# Mutating a minibinder against a rubrerythrin domain protein

Our target is a rubrerythrin diiron-binding domain-containing protein from Spirochaetota.

Target sequence: MQPLNVHEIIQFAVQIEKNGLDFYLDQKTKNSRPEIKKIFSELAEDEIRHAEIFQAMSDKIHACEPAESFPEDYFLYIKSFSDRLIFNSAQNRIQAGQIRHPAEALDFACARELEAIAYYQEIQKITGPETRSAVEKIISEERGHFLKLSAILKTLR

Starting binder: QSFYLKMKSPRDEFRALALVLQFLNDPANRAKSLDAQVDEVADRLRAKFPDYEPDKAEVRRLLRRMQQ

Co-folded model of the target and the binder:
Amino acid sequence: MQPLNVHEIIQFAVQIEKNGLDFYLDQKTKNSRPEIKKIFSELAEDEIRHAEIFQAMSDKIHACEPAESFPEDYFLYIKSFSDRLIFNSAQNRIQAGQIRHPAEALDFACARELEAIAYYQEIQKITGPETRSAVEKIISEERGHFLKLSAILKTLR
Amino acid sequence: QSFYLKMKSPRDEFRALALVLQFLNDPANRAKSLDAQVDEVADRLRAKFPDYEPDKAEVRRLLRRMQQ
Repeated sequence: MQPLNVHEIIQFAVQIEKNGLDFYLDQKTKNSRPEIKKIFSELAEDEIRHAEIFQAMSDKIHACEPAESFPEDYFLYIKSFSDRLIFNSAQNRIQAGQIRHPAEALDFACARELEAIAYYQEIQKITGPETRSAVEKIISEERGHFLKLSAILKTLR
Repeated sequence: QSFYLKMKSPRDEFRALALVLQFLNDPANRAKSLDAQVDEVADRLRAKFPDYEPDKAEVRRLLRRMQQ
């Protein structure tokens, strides 16, 4: 089995942010209310910035640090965790016809935001102080995303 | 379906999308005609990505979609 490197674990975060970005842009185009469209636009901008930050972190670690080997059970945990977020995203389920109601889509997205925070906390455990600080700022913004999504969901219930 | 301009790397795709969203955050830019928006965004993309020639049809599609 090929071990996961720290830069690869962070690269999964780039894809997680891209999936969130795609969802927010899709929701923006589907919603007719300007104030809600503005919220989704703000969330999309945040996701772009987060993806760029994670990509830069991944590139820097790849260039500057040797590959690390993790215990097999941690490797399987991280891979399973990231696969869930990447391949079972709200946007993927919508595109597959598995989510058709807007409230259901937002509820699923809220859960994915909390799961992304947990994944980013794993990144913090395996990176140095500068990276941890940058990831903490991203986590704080993702908590804000959860709150904004929860507020929109209440308007649909 | 795609919200991304075709770029050489995923990082450039993110950066190009950010440029378009930042352009549209300015109300003065949203007030411009679509043709003017396409031309100005293409100019900004050329300035930021010197080895990339924007496809104006793609830029127009994206601008139209973002402003629906």

Every structure and effect we discuss comes from computational prediction, and none has been measured.

## F14K+A18G

We begin with two mutations in the binder's first helix, F14K+A18G. The starting design, our template, has no reliable docking position, so we cannot say what either residue touches.

Predicted binding is weaker. The mutant does not settle on the target either, leaving no contacts to explain the result.

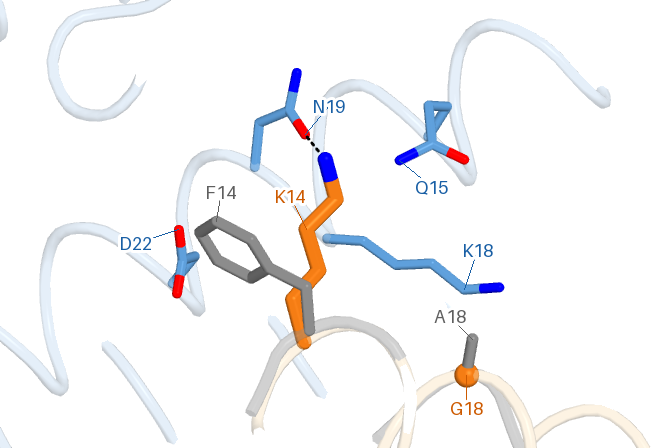
F14K+A18G near target Q15, K18, N19 and D22, with the old binder laid onto the new pose, old side chains gray, new ones orange and target residues blue. These views use one predicted model apiece and draw its polar contacts as dashes; some don't hold up in repeat predictions, and the text doesn't count them.

## R11E

R11E reverses a charge on the same helix, where we again have no trustworthy contacts.

Predicted binding is essentially unchanged. The placement stays uncertain, so we learn little about which charge belongs here.

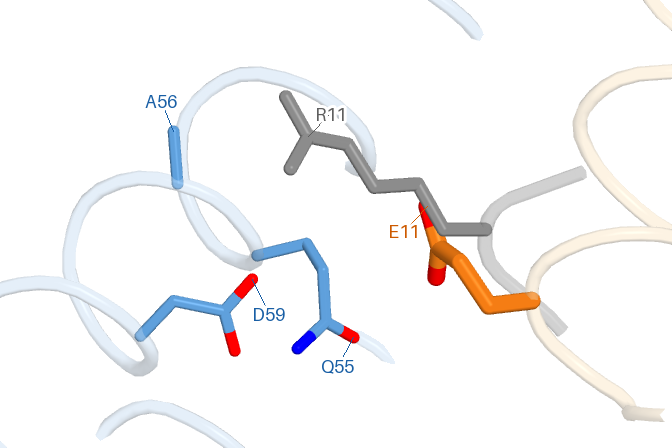
R11E near target Q55, A56 and D59.

## R65L

In the binder's fourth helix, R65L replaces an arginine whose partners are unknown.

This mutation is expected to enhance affinity. The binder now takes a defined position, with L65 resting against target T29. Leucine probably suits threonine's methyl group better than a flexible, charged side chain does. This mutant becomes the template.

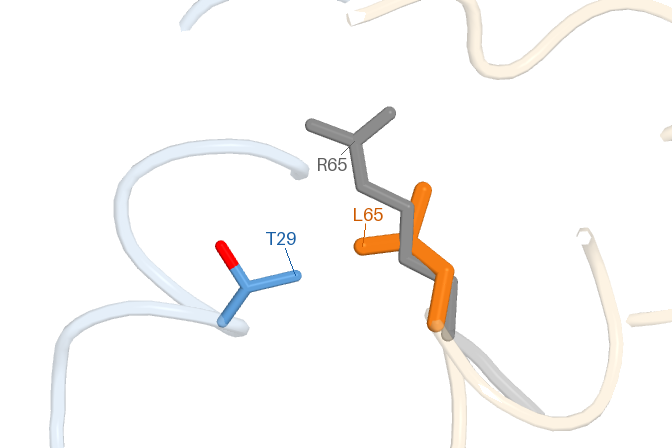
R65L beside target T29.

## L21I

The binder's L21, in helix 1, lies against target E45. L21I changes only its branching.

The swap is predicted to be harmful. I21 still meets E45, but binder Y4 loses its packing with target D22. Branching closer to the backbone may nudge the helix and disturb contacts farther away.

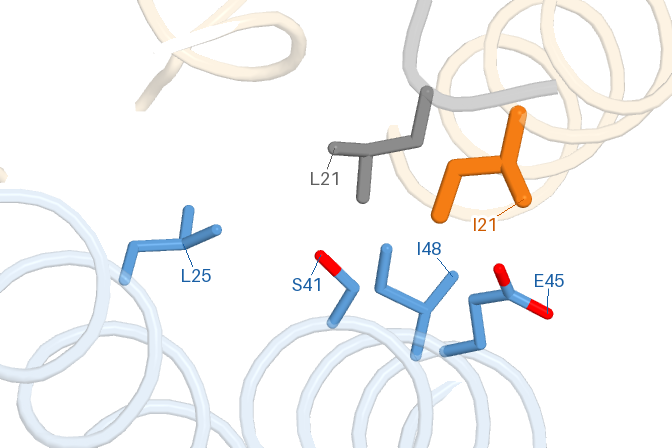
L21I among target L25, S41, E45 and I48.

## L65Q

L65Q puts a polar amide in place of the binder leucine that touches target T29.

Predicted binding is weaker, and Q65 only grazes the threonine. With arginine and glutamine both behind leucine, this position seems to prefer a nonpolar side chain.

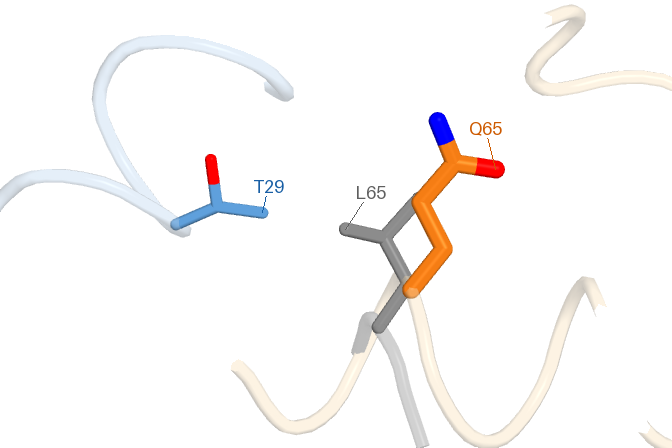
L65Q beside target T29.

## F14R+L21M

Binder F14 covers target V14, K18, L21 and A51, while the binder's own L21 meets target E45. We change both with F14R+L21M.

The pair is expected to reduce affinity sharply, and the model can no longer place the binder reliably. A charge on that largely nonpolar patch is a plausible cause, but methionine may share the blame.

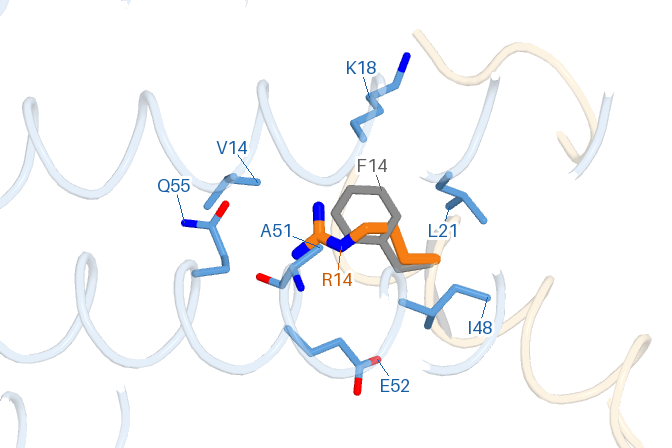
F14R laid onto the earlier pose, with target V14, K18, L21, I48, A51, E52 and Q55.

## M66L

Binder M66 leans on target L25 and makes a backbone hydrogen bond to target K28. M66L shortens it while keeping it hydrophobic.

The mutation is predicted to be harmless, with no clear gain. The hydrogen bond survives and the L25 packing goes, suggesting that this packing is dispensable. The template keeps methionine.

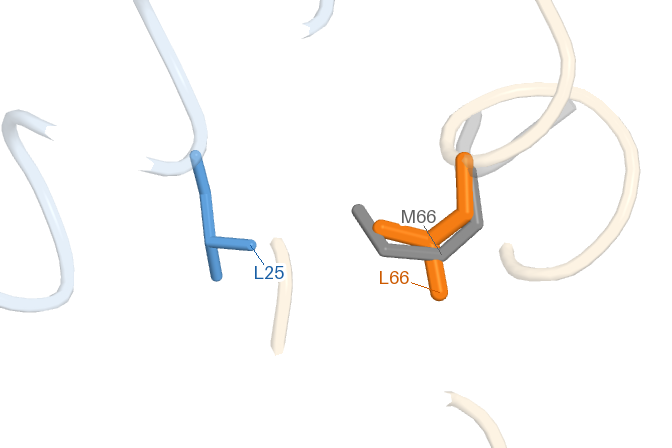
M66L beside target L25.

## M66Q

M66Q gives that same methionine, next to target L25 and K28, a polar replacement.

Here predicted binding is weaker. Q66 keeps the backbone bond and adds another hydrogen bond to K28, but the L25 packing disappears and binder F14 loses target V14. Since leucine also gives up L25, the likelier costs are polarity and the disturbance around F14. An extra hydrogen bond need not improve an interface.

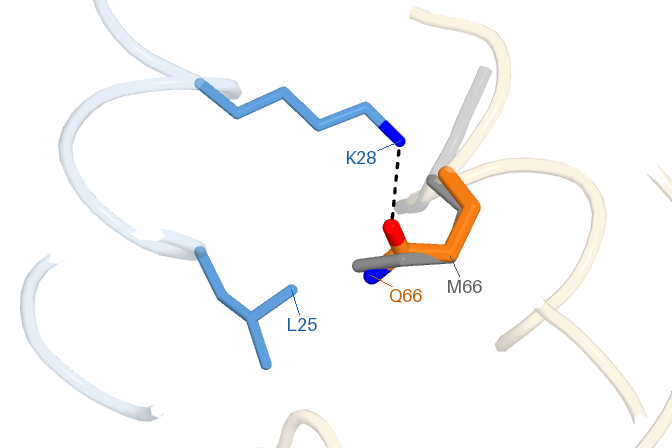
M66Q with target L25 and K28.

## L17R

Back on helix 1, binder L17 sits against target L21 and I48. The mutation is L17R.

Predicted binding is much weaker, with no dependable docking position left. Arginine between two hydrophobic residues would probably lose water around its charge without gaining a partner.

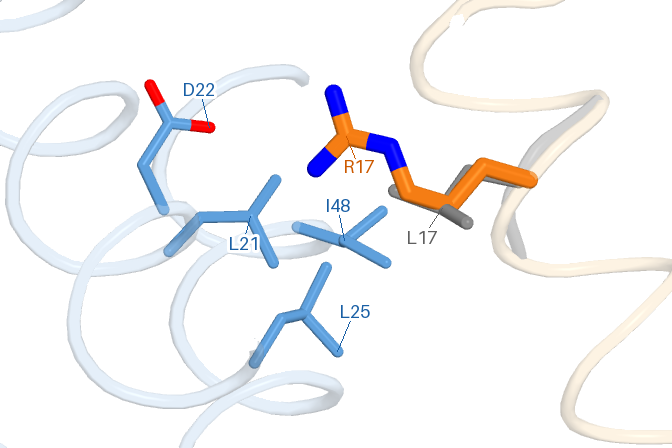
L17R laid onto the earlier pose, with target L21, D22, L25 and I48.

## Y4F

Y4, in a loop near the binder's start, contacts target K18, L21 and D22 and hydrogen bonds to D22. Y4F removes just its hydroxyl.

This is predicted to be very harmful, and the binder's placement becomes uncertain. Phenylalanine retains the ring, so we infer that the hydroxyl's bond to the aspartate is an important anchor.

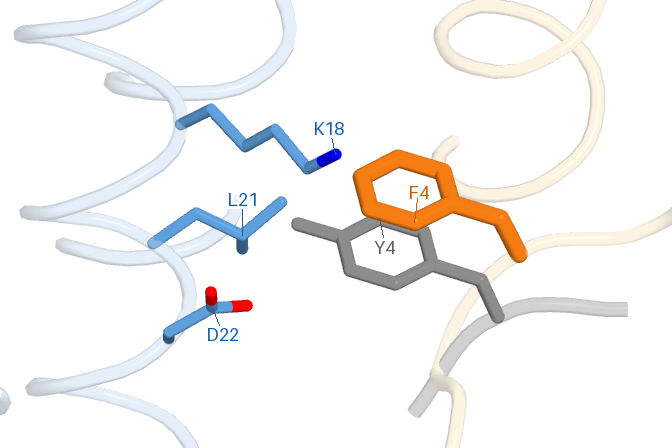
Y4F with target K18, L21 and D22.

## Y4Q

Y4Q trades the same tyrosine, with its ring contacts and bond to target D22, for an amide.

We expect a large drop in affinity, and again no reliable pose emerges. Glutamine can donate hydrogen bonds but lacks tyrosine's reach and broad face. The site appears to need ring and hydroxyl together.

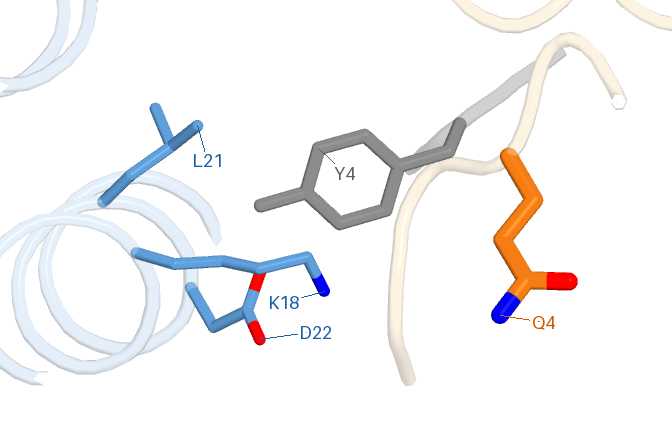
Y4Q with target K18, L21 and D22.

## F3M+Y4W

Binder F3 touches target L25 and D26, beside Y4's contacts with K18, L21 and D22. F3M+Y4W replaces both rings.

Predicted binding is far weaker, and the docking is no longer well defined. Tryptophan's greater bulk and differently placed donor may fit poorly, though we cannot separate its effect from methionine's.

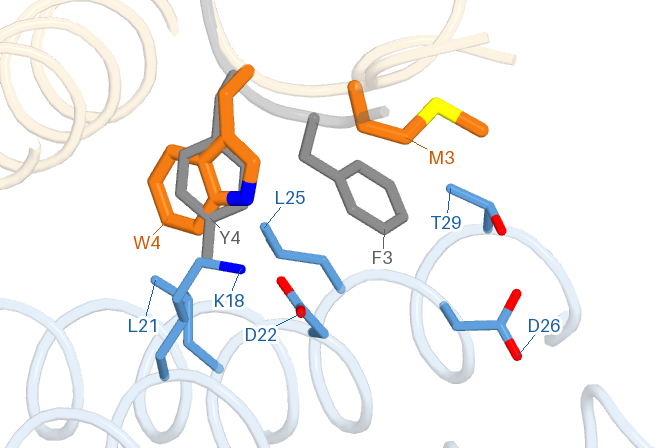
F3M+Y4W laid onto the earlier pose, with target K18, L21, D22, L25, D26 and T29.

## F3K+F14R

F3K+F14R puts positive charges where binder F3 meets target L25 and D26, and where F14 covers target V14, K18, L21 and A51.

The combination is predicted to be severely harmful, leaving the binder without a settled position. Both mutants carrying F14R fare badly, consistent with a patch that dislikes charge, but neither tests it alone.

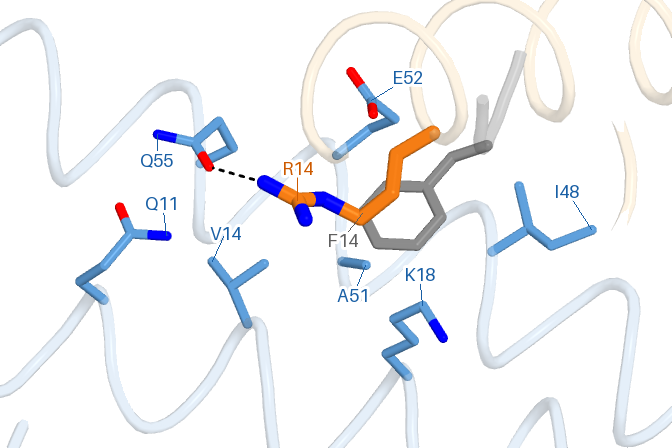
F14R with target Q11, V14, K18, I48, A51, E52 and Q55.

## A18G

Binder A18 presses its methyl group against target I48. A18G removes that group.

Predicted binding is stronger, although G18 scarcely reaches I48. Glycine usually destabilizes helices, but here the spare room may let the surfaces fit better. This hints that F14K was the liability in the earlier pair, though that template was different. We carry A18G forward.

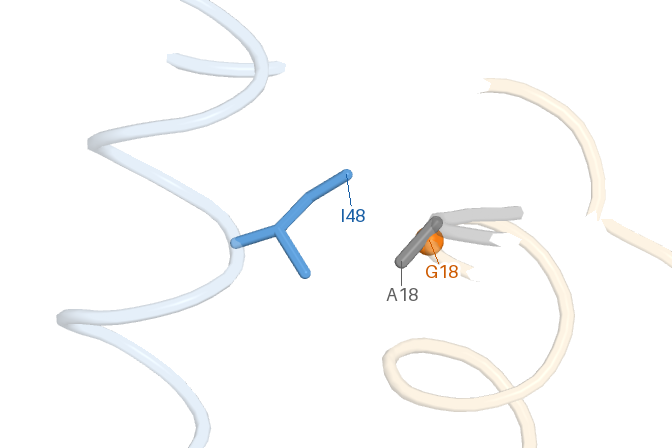
A18G beside target I48.

## L21I with G18 in place

In the new template, binder L21 only brushes target L25, E45 and I48. We try L21I in this setting.

It is expected to reduce affinity greatly. I21 packs against E45, yet binder L65 loses target T29. In both templates, then, isoleucine costs a contact elsewhere, suggesting that the shape of residue 21 influences how the whole binder sits.

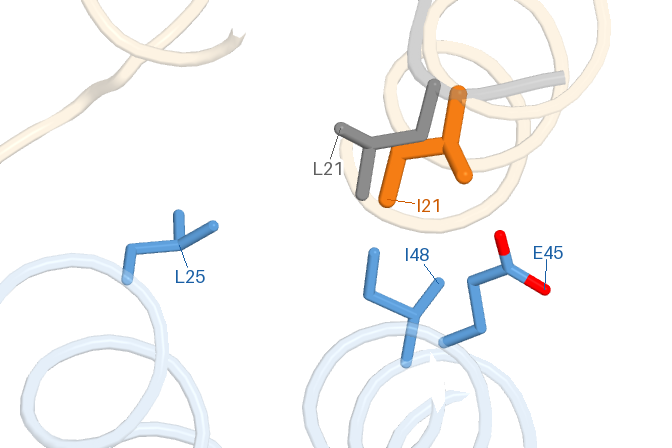
L21I with target L25, E45 and I48.

## F3M+R64E

F3M+R64E changes the binder phenylalanine on target L25 and D26, plus a helix 4 arginine with no lasting target contact.

Predicted binding is weaker. M3 just grazes target K18, and E64 has no steady partner. Binder Y4 gains target L25, but binder F14 and L17 both lose target L21. That lost hydrophobic packing may be the cost, whichever mutation causes it.

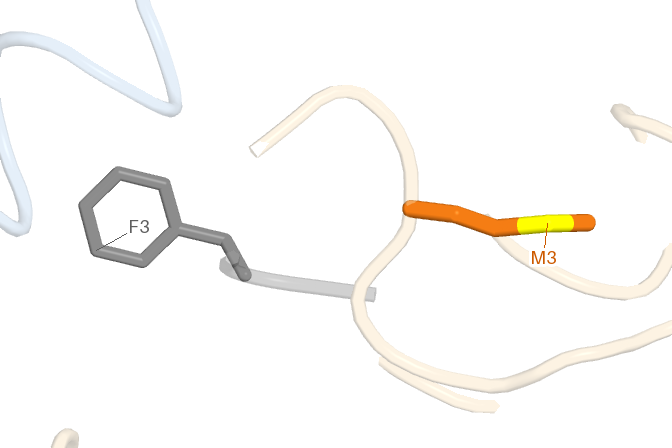
F3M with the old binder laid onto the new pose, and no target residue close enough to draw.

## F3M+M66I

F3M+M66I alters two binder residues touching target L25. F3 also meets target D26, and M66 has its backbone bond to target K28.

Together they are predicted to be very harmful, and the pose becomes unreliable. Disturbing both contacts with L25 may be too much, or isoleucine may sit badly in the helix.

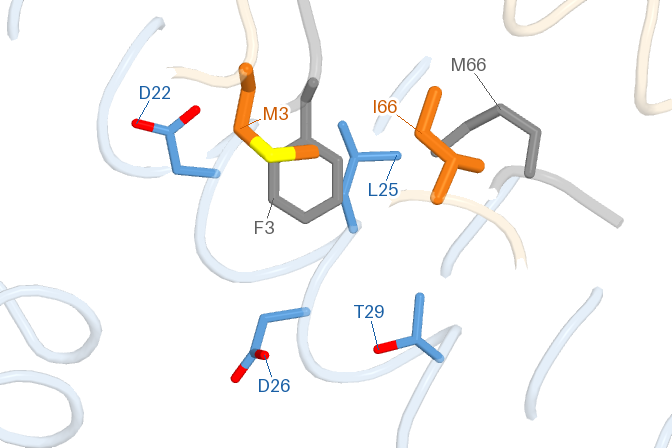
F3M+M66I with target D22, L25, D26 and T29.

## S9T+F14I

Binder S9 is a loop residue with no persistent target contact, while F14 covers target V14, K18, L21 and A51. We make S9T+F14I.

Predicted binding is much stronger, and the binder shifts. I14 packs against target V14, A51 and E52, while T9 still has no steady contact. Binder S2 gains a backbone hydrogen bond to target K18, Y4 gains target L25, and R11 moves from target E52 to D59. F3 releases target L25 and D26.

A smaller hydrophobic residue at 14 may allow this new seating, but threonine could also help by shaping the loop. We keep both.

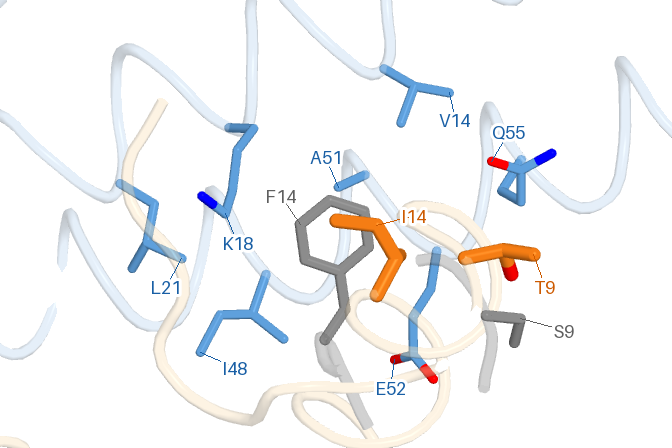
S9T+F14I with target V14, K18, L21, I48, A51, E52 and Q55.

## What this target wants

The best design carries S9T+F14I+A18G+R65L. It has a confidently modelled interface and far stronger predicted binding than the start.

Final binder: QSFYLKMKTPRDEIRALGLVLQFLNDPANRAKSLDAQVDEVADRLRAKFPDYEPDKAEVRRLLRLMQQ

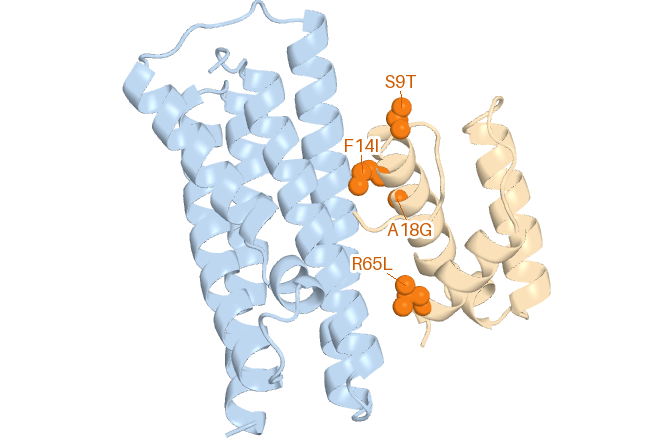
The final complex, with the target pale blue, the binder pale orange and side chains differing from the start as orange spheres.

The predictions favor tyrosine at binder position 4, packing against target K18, L21, D22 and L25 and hydrogen bonding to D22. They favor a hydrophobic residue at 14 facing target V14 and A51, best seen as isoleucine alongside T9, and glycine at 18. Leucine is preferred at 21, against target E45, I48 and R49, and at 65, which now packs on target L25.

Around these, binder R11 and R30 form modelled salt bridges with target D59 and E45, though their individual worth is not established. Backbone hydrogen bonds link binder S2 to target K18, and binder L65 and M66 to target K28.

The predictions argue against replacing binder Y4, and against isoleucine at 21, arginine at 17, and glutamine at 65 or 66. Positive charge at 14 also looks unfavorable, though it appears only in pairs. Above all, they favor side chains that let the whole binder sit well, since a contact gained locally can cost one elsewhere.